The starting design is a nanobody that sits against helices, strands and loops of a DUF2442 domain-containing protein from Chromatiaceae. Every structure and ranking here is a prediction, untested by experiment.

Target: MRIAEIIHLENHVLLVASEDGAMGLFDIKPYLTGEVFAALQDDDEFTAVHNGGSFIEWACSADLSADTIEAHLIPAPPEIVQQFARRRHHAARSTG

Starting nanobody: EVQLVESGGGLVQAGGSLRLSCVASGITISSRLLAWYRQPPGNERDWVATIFSDLLFYADSVKGRFTVSRDNAKNTLYLQMNSLEPEDTATYYCWDYNNKIWGQGTLVTVSS

Here is the predicted structure of the unmutated complex.
């Protein structure tokens, strides 16, 4: 999977868009008990994400591969997709 | 085997309230992606609300009037419906996105 966009939702959930147009929900709460990910409990840290296309990483150096995300991604209901498409959410930025 | 059983429907006057229940068996409803849908007479099923983890999503037509909640100890999903309107008349279904299972439905009739 190649990641096109990351939208941060409440309660440590991500709405992930792939470049092929599919969207899914990814809950990061199971990872927060790990030392690398513990900083993401802070909302400012959670929102400081970089989209590398084949991975994402946070400013605190936690990262997840797109393959890991895809393996646990739950397809987003179309109704939820439509609600976020109508609101222009800040997408995670890629760095070149 | 996964089963979802809805109850709590009935006849209510406009402006009234009802609470629907959806009792699950064969799954644990905590952390599940679950929804309420409704099917007005002679129409397609329409989405009402979805719960995922602690996130709640509502159709615009029910925001502020309907509330989804769950009781993990009773393995039950609830839909509290307030300020009911005749347009809310429908058979209400709960839906498990993971197993693609519907309940049997519970009929709500709102009279004017």

Numbering is sequential along each chain, without an antibody scheme. In the nanobody's CDR2, Phe52 and Leu55 lie against the target's strands, while Phe57 spans target Leu9, Ile80 and Phe84. Leu33 in CDR1 and Tyr97 in CDR3 meet the target's loop at Pro77, and framework residues Tyr37 and Trp47 meet the helix at Glu79.

Q: What happens on changing leucine 55 to threonine and phenylalanine 57 to leucine?

A: The mutant ranks far lower than the start, with no reliable placement on the target. Leu55 had covered target Leu9, Glu10 and Val13, beside Phe57. Shrinking both probably uncovers nonpolar surface, though neither mutation can be blamed individually.

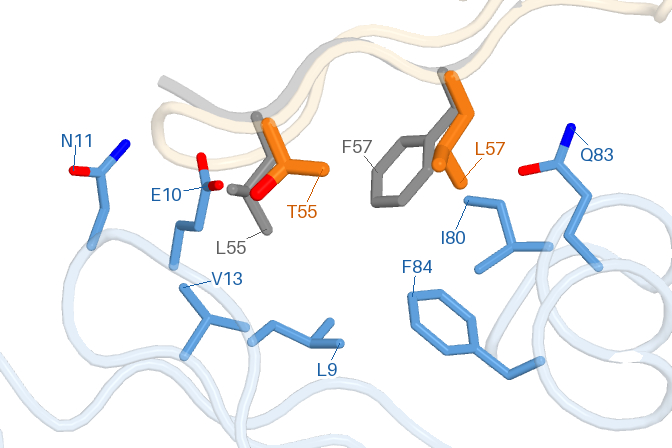
Leucine 55 to threonine and phenylalanine 57 to leucine on the earlier pose, with old side chains gray, new ones orange and target residues, including Leu9 and Ile80, blue. Each close-up shows one of several predicted models, with close polar atoms joined by dashes; only those that persist from model to model count as bonds in the text.

Q: What about phenylalanine 52 to asparagine?

A: This is expected to reduce affinity greatly, and no dependable pose emerges. The ring had rested on target Val13, Leu25, Asp27 and Ile74, a mostly greasy patch that a small polar amide probably covers poorly.

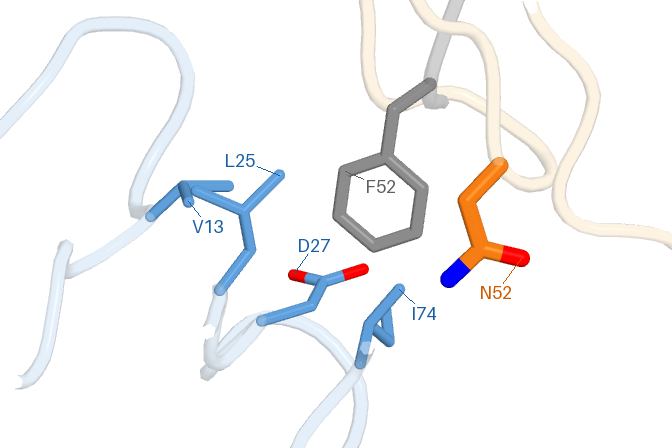
Phenylalanine 52 to asparagine, beside target Val13, Leu25 and Ile74.

Q: How do serine 53 to lysine and leucine 55 to valine fare?

A: They rank higher, giving the best design so far. Ser53's hydrogen bond to target Lys29 gives way to a salt bridge between Lys53 and target Asp27. Val55 still meets target Glu10 and Val13 but leaves Leu9. The charge pair plausibly helps, but its effect is not isolated.

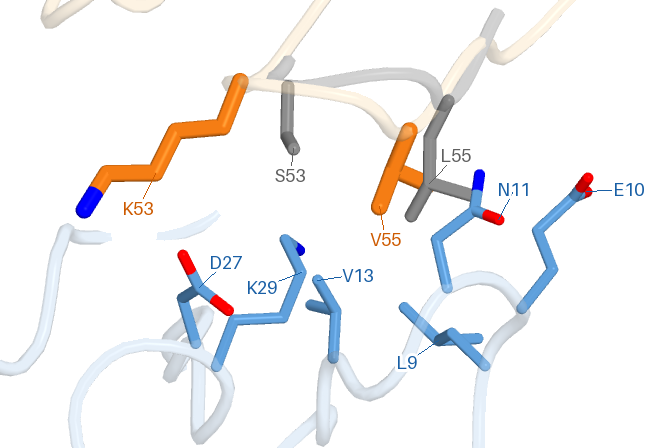
Serine 53 to lysine and leucine 55 to valine, near target Val13, Asp27 and Lys29.

Q: What comes of leucine 33 to asparagine with phenylalanine 57 to serine?

A: The pair ranks far below the best design so far and cannot be placed confidently. Small polar groups seem poor substitutes for Leu33 against target Pro77 and Phe57 against target Leu9, Ile80 and Phe84.

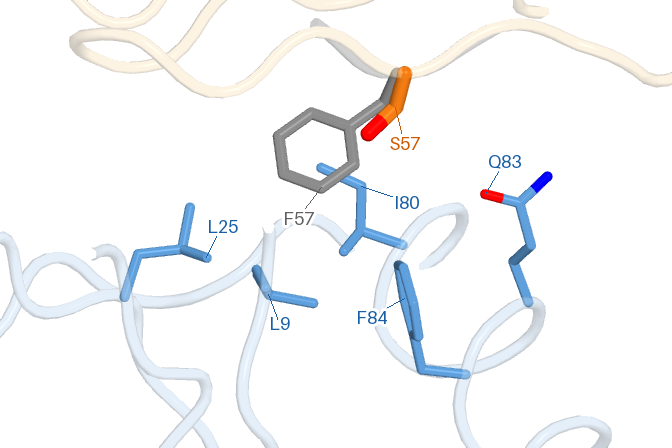
Phenylalanine 57 to serine on the earlier pose, near target Leu9, Ile80 and Phe84.

Q: And phenylalanine 57 to arginine?

A: A large drop in affinity is expected, and the pose becomes uncertain. Arginine offers bulk, but its charge likely suits the hydrocarbon surface of target Leu9, Ile80 and Phe84 poorly.

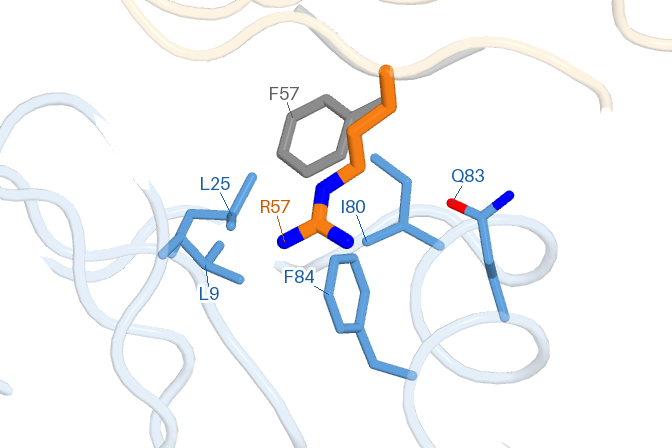
Phenylalanine 57 to arginine on the earlier pose, facing target Leu9, Ile80 and Phe84.

Q: What does aspartate 54 to glycine do?

A: It is expected to enhance affinity and is kept. Asp54 had leaned on target Asn11 and hydrogen-bonded to it through the backbone. Gly54 only grazes target Glu10 and Asn11, but the nanobody's Lys53 backbone now bonds to Asn11, and its Trp47 gains contact with target Gln83. Glycine may let the loop settle, or remove a charge unwelcome near acidic target residues.

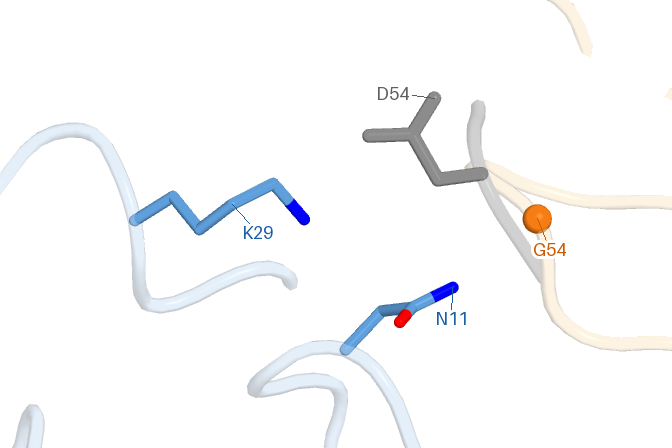
Aspartate 54 to glycine, near target Asn11 and Lys29.

Q: How about arginine 32 to alanine with leucine 33 to phenylalanine?

A: This mutant ranks higher and becomes the best design so far. Position 32 makes no lasting target contact either way. Leu33 had been touching only target Pro77, whereas Phe33 also reaches Ile74. Broader nonpolar coverage is a likely reason, although Ala32 could contribute indirectly.

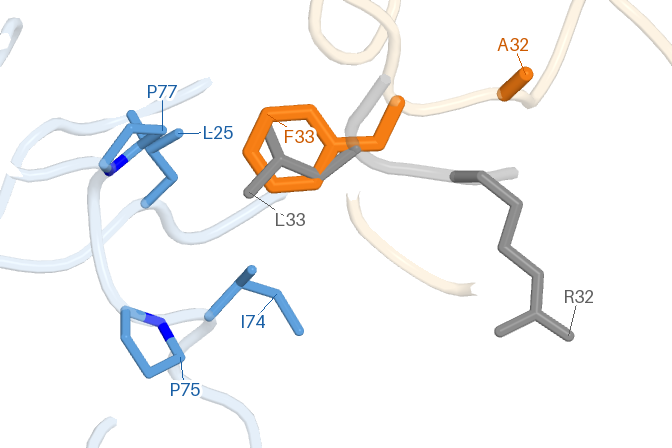
Arginine 32 to alanine and leucine 33 to phenylalanine, near target Ile74 and Pro77.

Q: What follows from reverting phenylalanine 33 to leucine and glycine 54 to aspartate?

A: The ranking falls steeply. Leu33 loses target Ile74, Asp54 lacks the backbone hydrogen bond that Gly54 had by now formed with target Asn11, and the nanobody's Trp47 leaves target Ile80. This supports the Phe33 and Gly54 pairing without separating their roles.

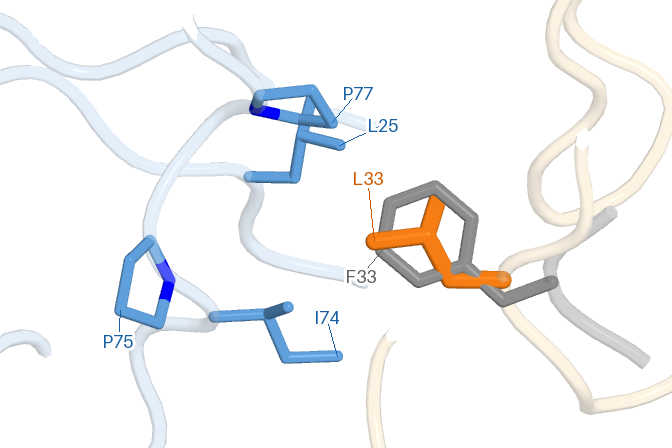
Phenylalanine 33 to leucine, beside target Ile74 and Pro77.

Q: What about phenylalanine 57 to leucine with alanine 59 to leucine?

A: Together they are expected to reduce affinity sharply. The pose shifts, with Leu57 trading target Phe84 for Glu10 and Leu25, while position 59 still just brushes target Gln83. New backbone hydrogen bonds apparently cannot compensate for the nanobody's Phe52 leaving target Val13 and Leu25 and the Lys53 salt bridge breaking.

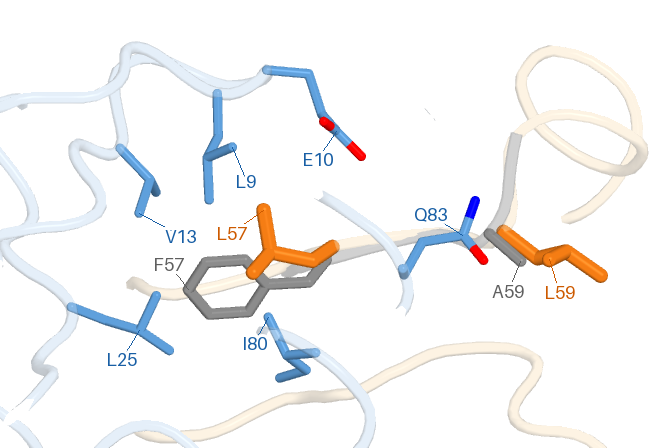
Phenylalanine 57 to leucine and alanine 59 to leucine, near target Leu9, Ile80 and Gln83, with the old binder on the new pose.

Q: And phenylalanine 52 to methionine with alanine 59 to leucine?

A: This ranks much lower, also with a shifted pose. Met52 keeps target Ile74 but exchanges Val13 and Leu25 for Pro77, which the nanobody's Phe33 loses. The Lys53 salt bridge disappears, and Leu59 stays marginal. A flexible chain may anchor less well than a ring, but either mutation could be responsible.

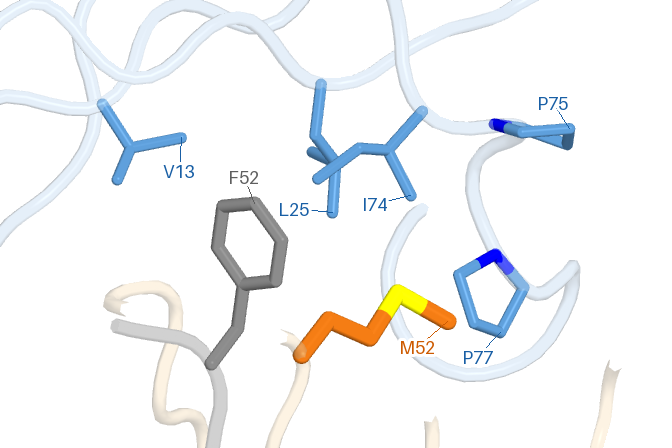
Phenylalanine 52 to methionine, among target Val13, Leu25, Ile74 and Pro77.

Q: What does phenylalanine 57 to leucine do alone?

A: It ranks lower. Leu57 retains target Leu9, Ile80 and Phe84 and adds Glu10 and Leu25, but the nanobody shifts, losing the Lys53 salt bridge and Phe52's hold on target Val13 and Leu25. The ring seems to set the position of the whole loop. The steeper fall with Leu59 suggests that residue adds its own cost.

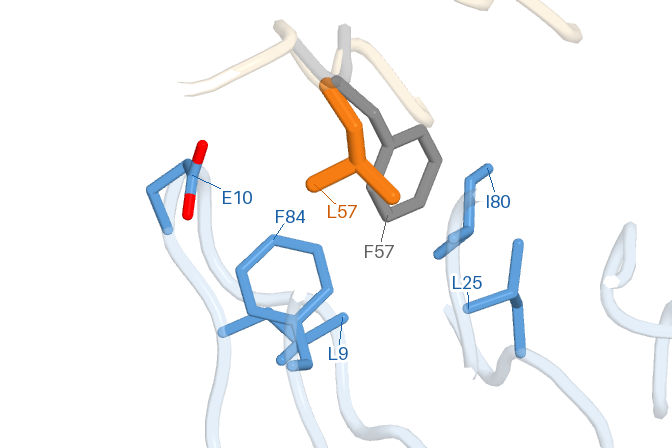
Phenylalanine 57 to leucine, near target Leu9, Leu25 and Phe84, with the old binder on the new pose.

Q: How do valine 55 to leucine and tyrosine 97 to threonine fare?

A: Predicted affinity falls greatly, and the nanobody docks differently. Position 55 moves from target Leu9 and Val13 to Leu25 and Asp27, and position 97 from target Pro77 to Glu79. Leu55 fitted the starting pose, so losing the tyrosine is the likelier, though unproven, cause.

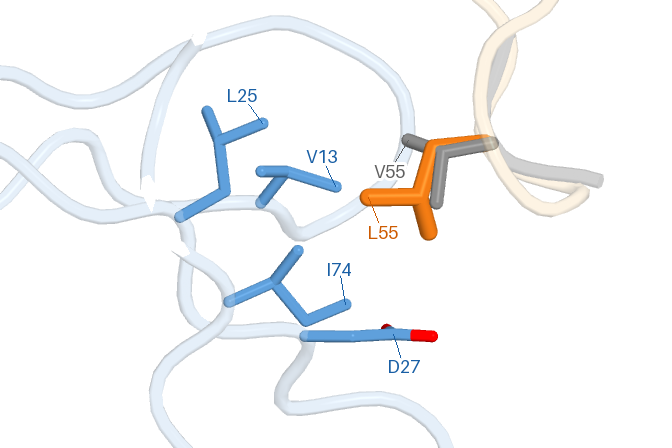
Valine 55 to leucine, near target Val13, Leu25 and Asp27, with the old binder on the new pose.

Q: What about phenylalanine 52 to isoleucine with tyrosine 97 to threonine?

A: The mutant ranks far lower and has no trustworthy pose. Smaller branched side chains replace the rings that covered target Val13, Leu25, Ile74 and Pro77, perhaps fitting those surfaces poorly.

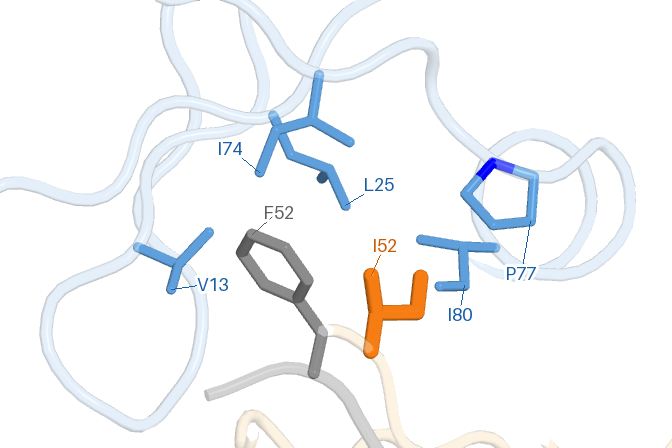
Phenylalanine 52 to isoleucine, facing target Val13, Leu25 and Ile74.

Q: What happens with alanine 59 to valine?

A: It is expected to reduce affinity. Both residues merely skim target Gln83, but the nanobody's Trp47 loses target Ile80, so the extra bulk may disturb nearby packing.

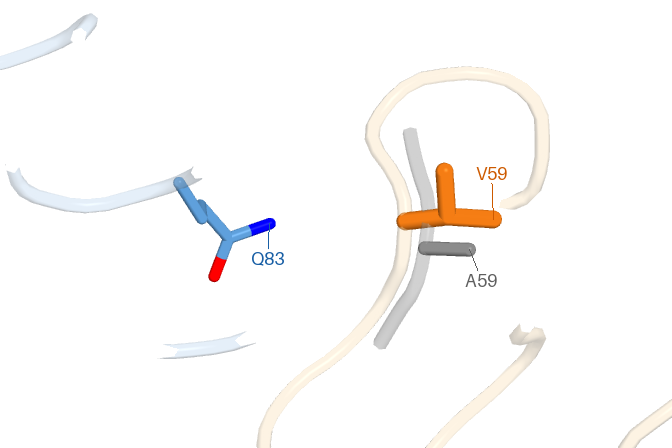
Alanine 59 to valine, beside target Gln83.

Q: And tyrosine 58 to isoleucine with tyrosine 97 to lysine?

A: These rank far lower, leaving the placement unresolved. Tyr58 had bonded to target Gln83 through its backbone, which isoleucine could also do. Lysine seems a poor replacement for the ring against target Pro77, but the effects are not separated.

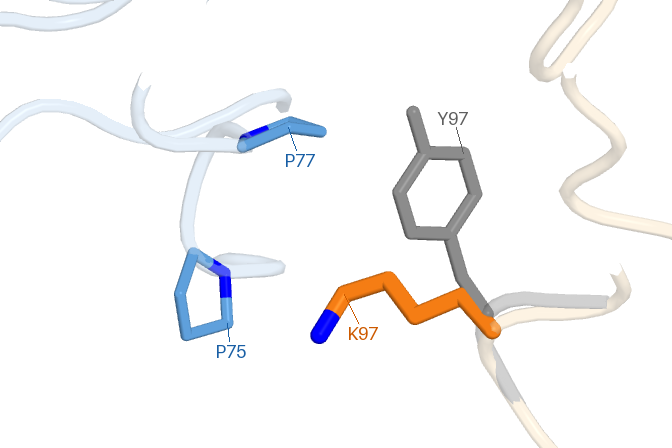
Tyrosine 97 to lysine on the earlier pose, near target Pro75 and Pro77.

Q: What does tyrosine 97 to methionine do?

A: A large loss of affinity is expected. Met97 still touches target Pro77, so the contacts alone do not explain this. Aromatic rings stack well against proline, which methionine may be unable to imitate.

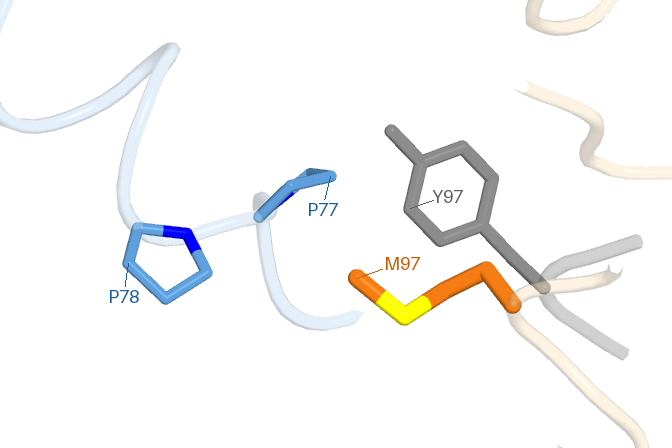
Tyrosine 97 to methionine, beside target Pro77 and Pro78.

The best design overall carries Ala32, Phe33, Lys53, Gly54 and Val55. It ranks far higher than the start, and its predicted interface is moderately confident.

Final nanobody: EVQLVESGGGLVQAGGSLRLSCVASGITISSAFLAWYRQPPGNERDWVATIFKGVLFYADSVKGRFTVSRDNAKNTLYLQMNSLEPEDTATYYCWDYNNKIWGQGTLVTVSS

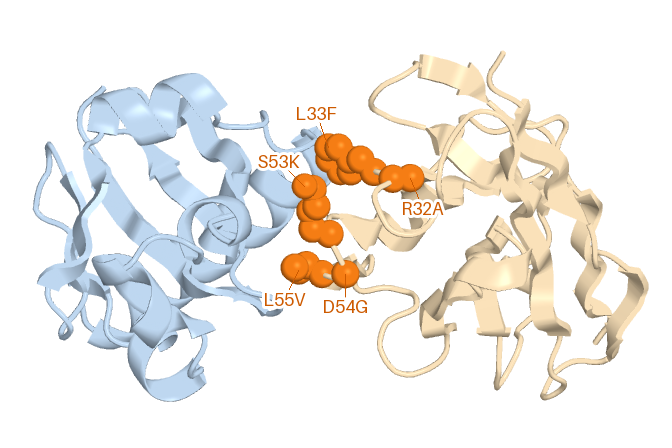
The final complex, with the target pale blue, the nanobody pale orange and mutated side chains as orange spheres.

Against this target, the predictions favor aromatic side chains over nonpolar patches: Phe52 on target Val13, Leu25 and Ile74, Phe57 on target Leu9, Ile80 and Phe84, and Tyr97 on target Pro77. They also favor glycine at 54 beside target Asn11 and alanine at 59. Phe33 against target Ile74 and Pro77, Lys53 paired with target Asp27, and Val55 over target Leu9 and Val13 all belong to favored combinations. Along the target's helix, the nanobody's Tyr37 bonds to Glu79, its Trp47 covers Ile80 and its Asp60 pairs with Arg86, though none was varied. The predictions argue against polar, charged or even nonaromatic greasy replacements at 52, 57 and 97, and against added bulk at 59.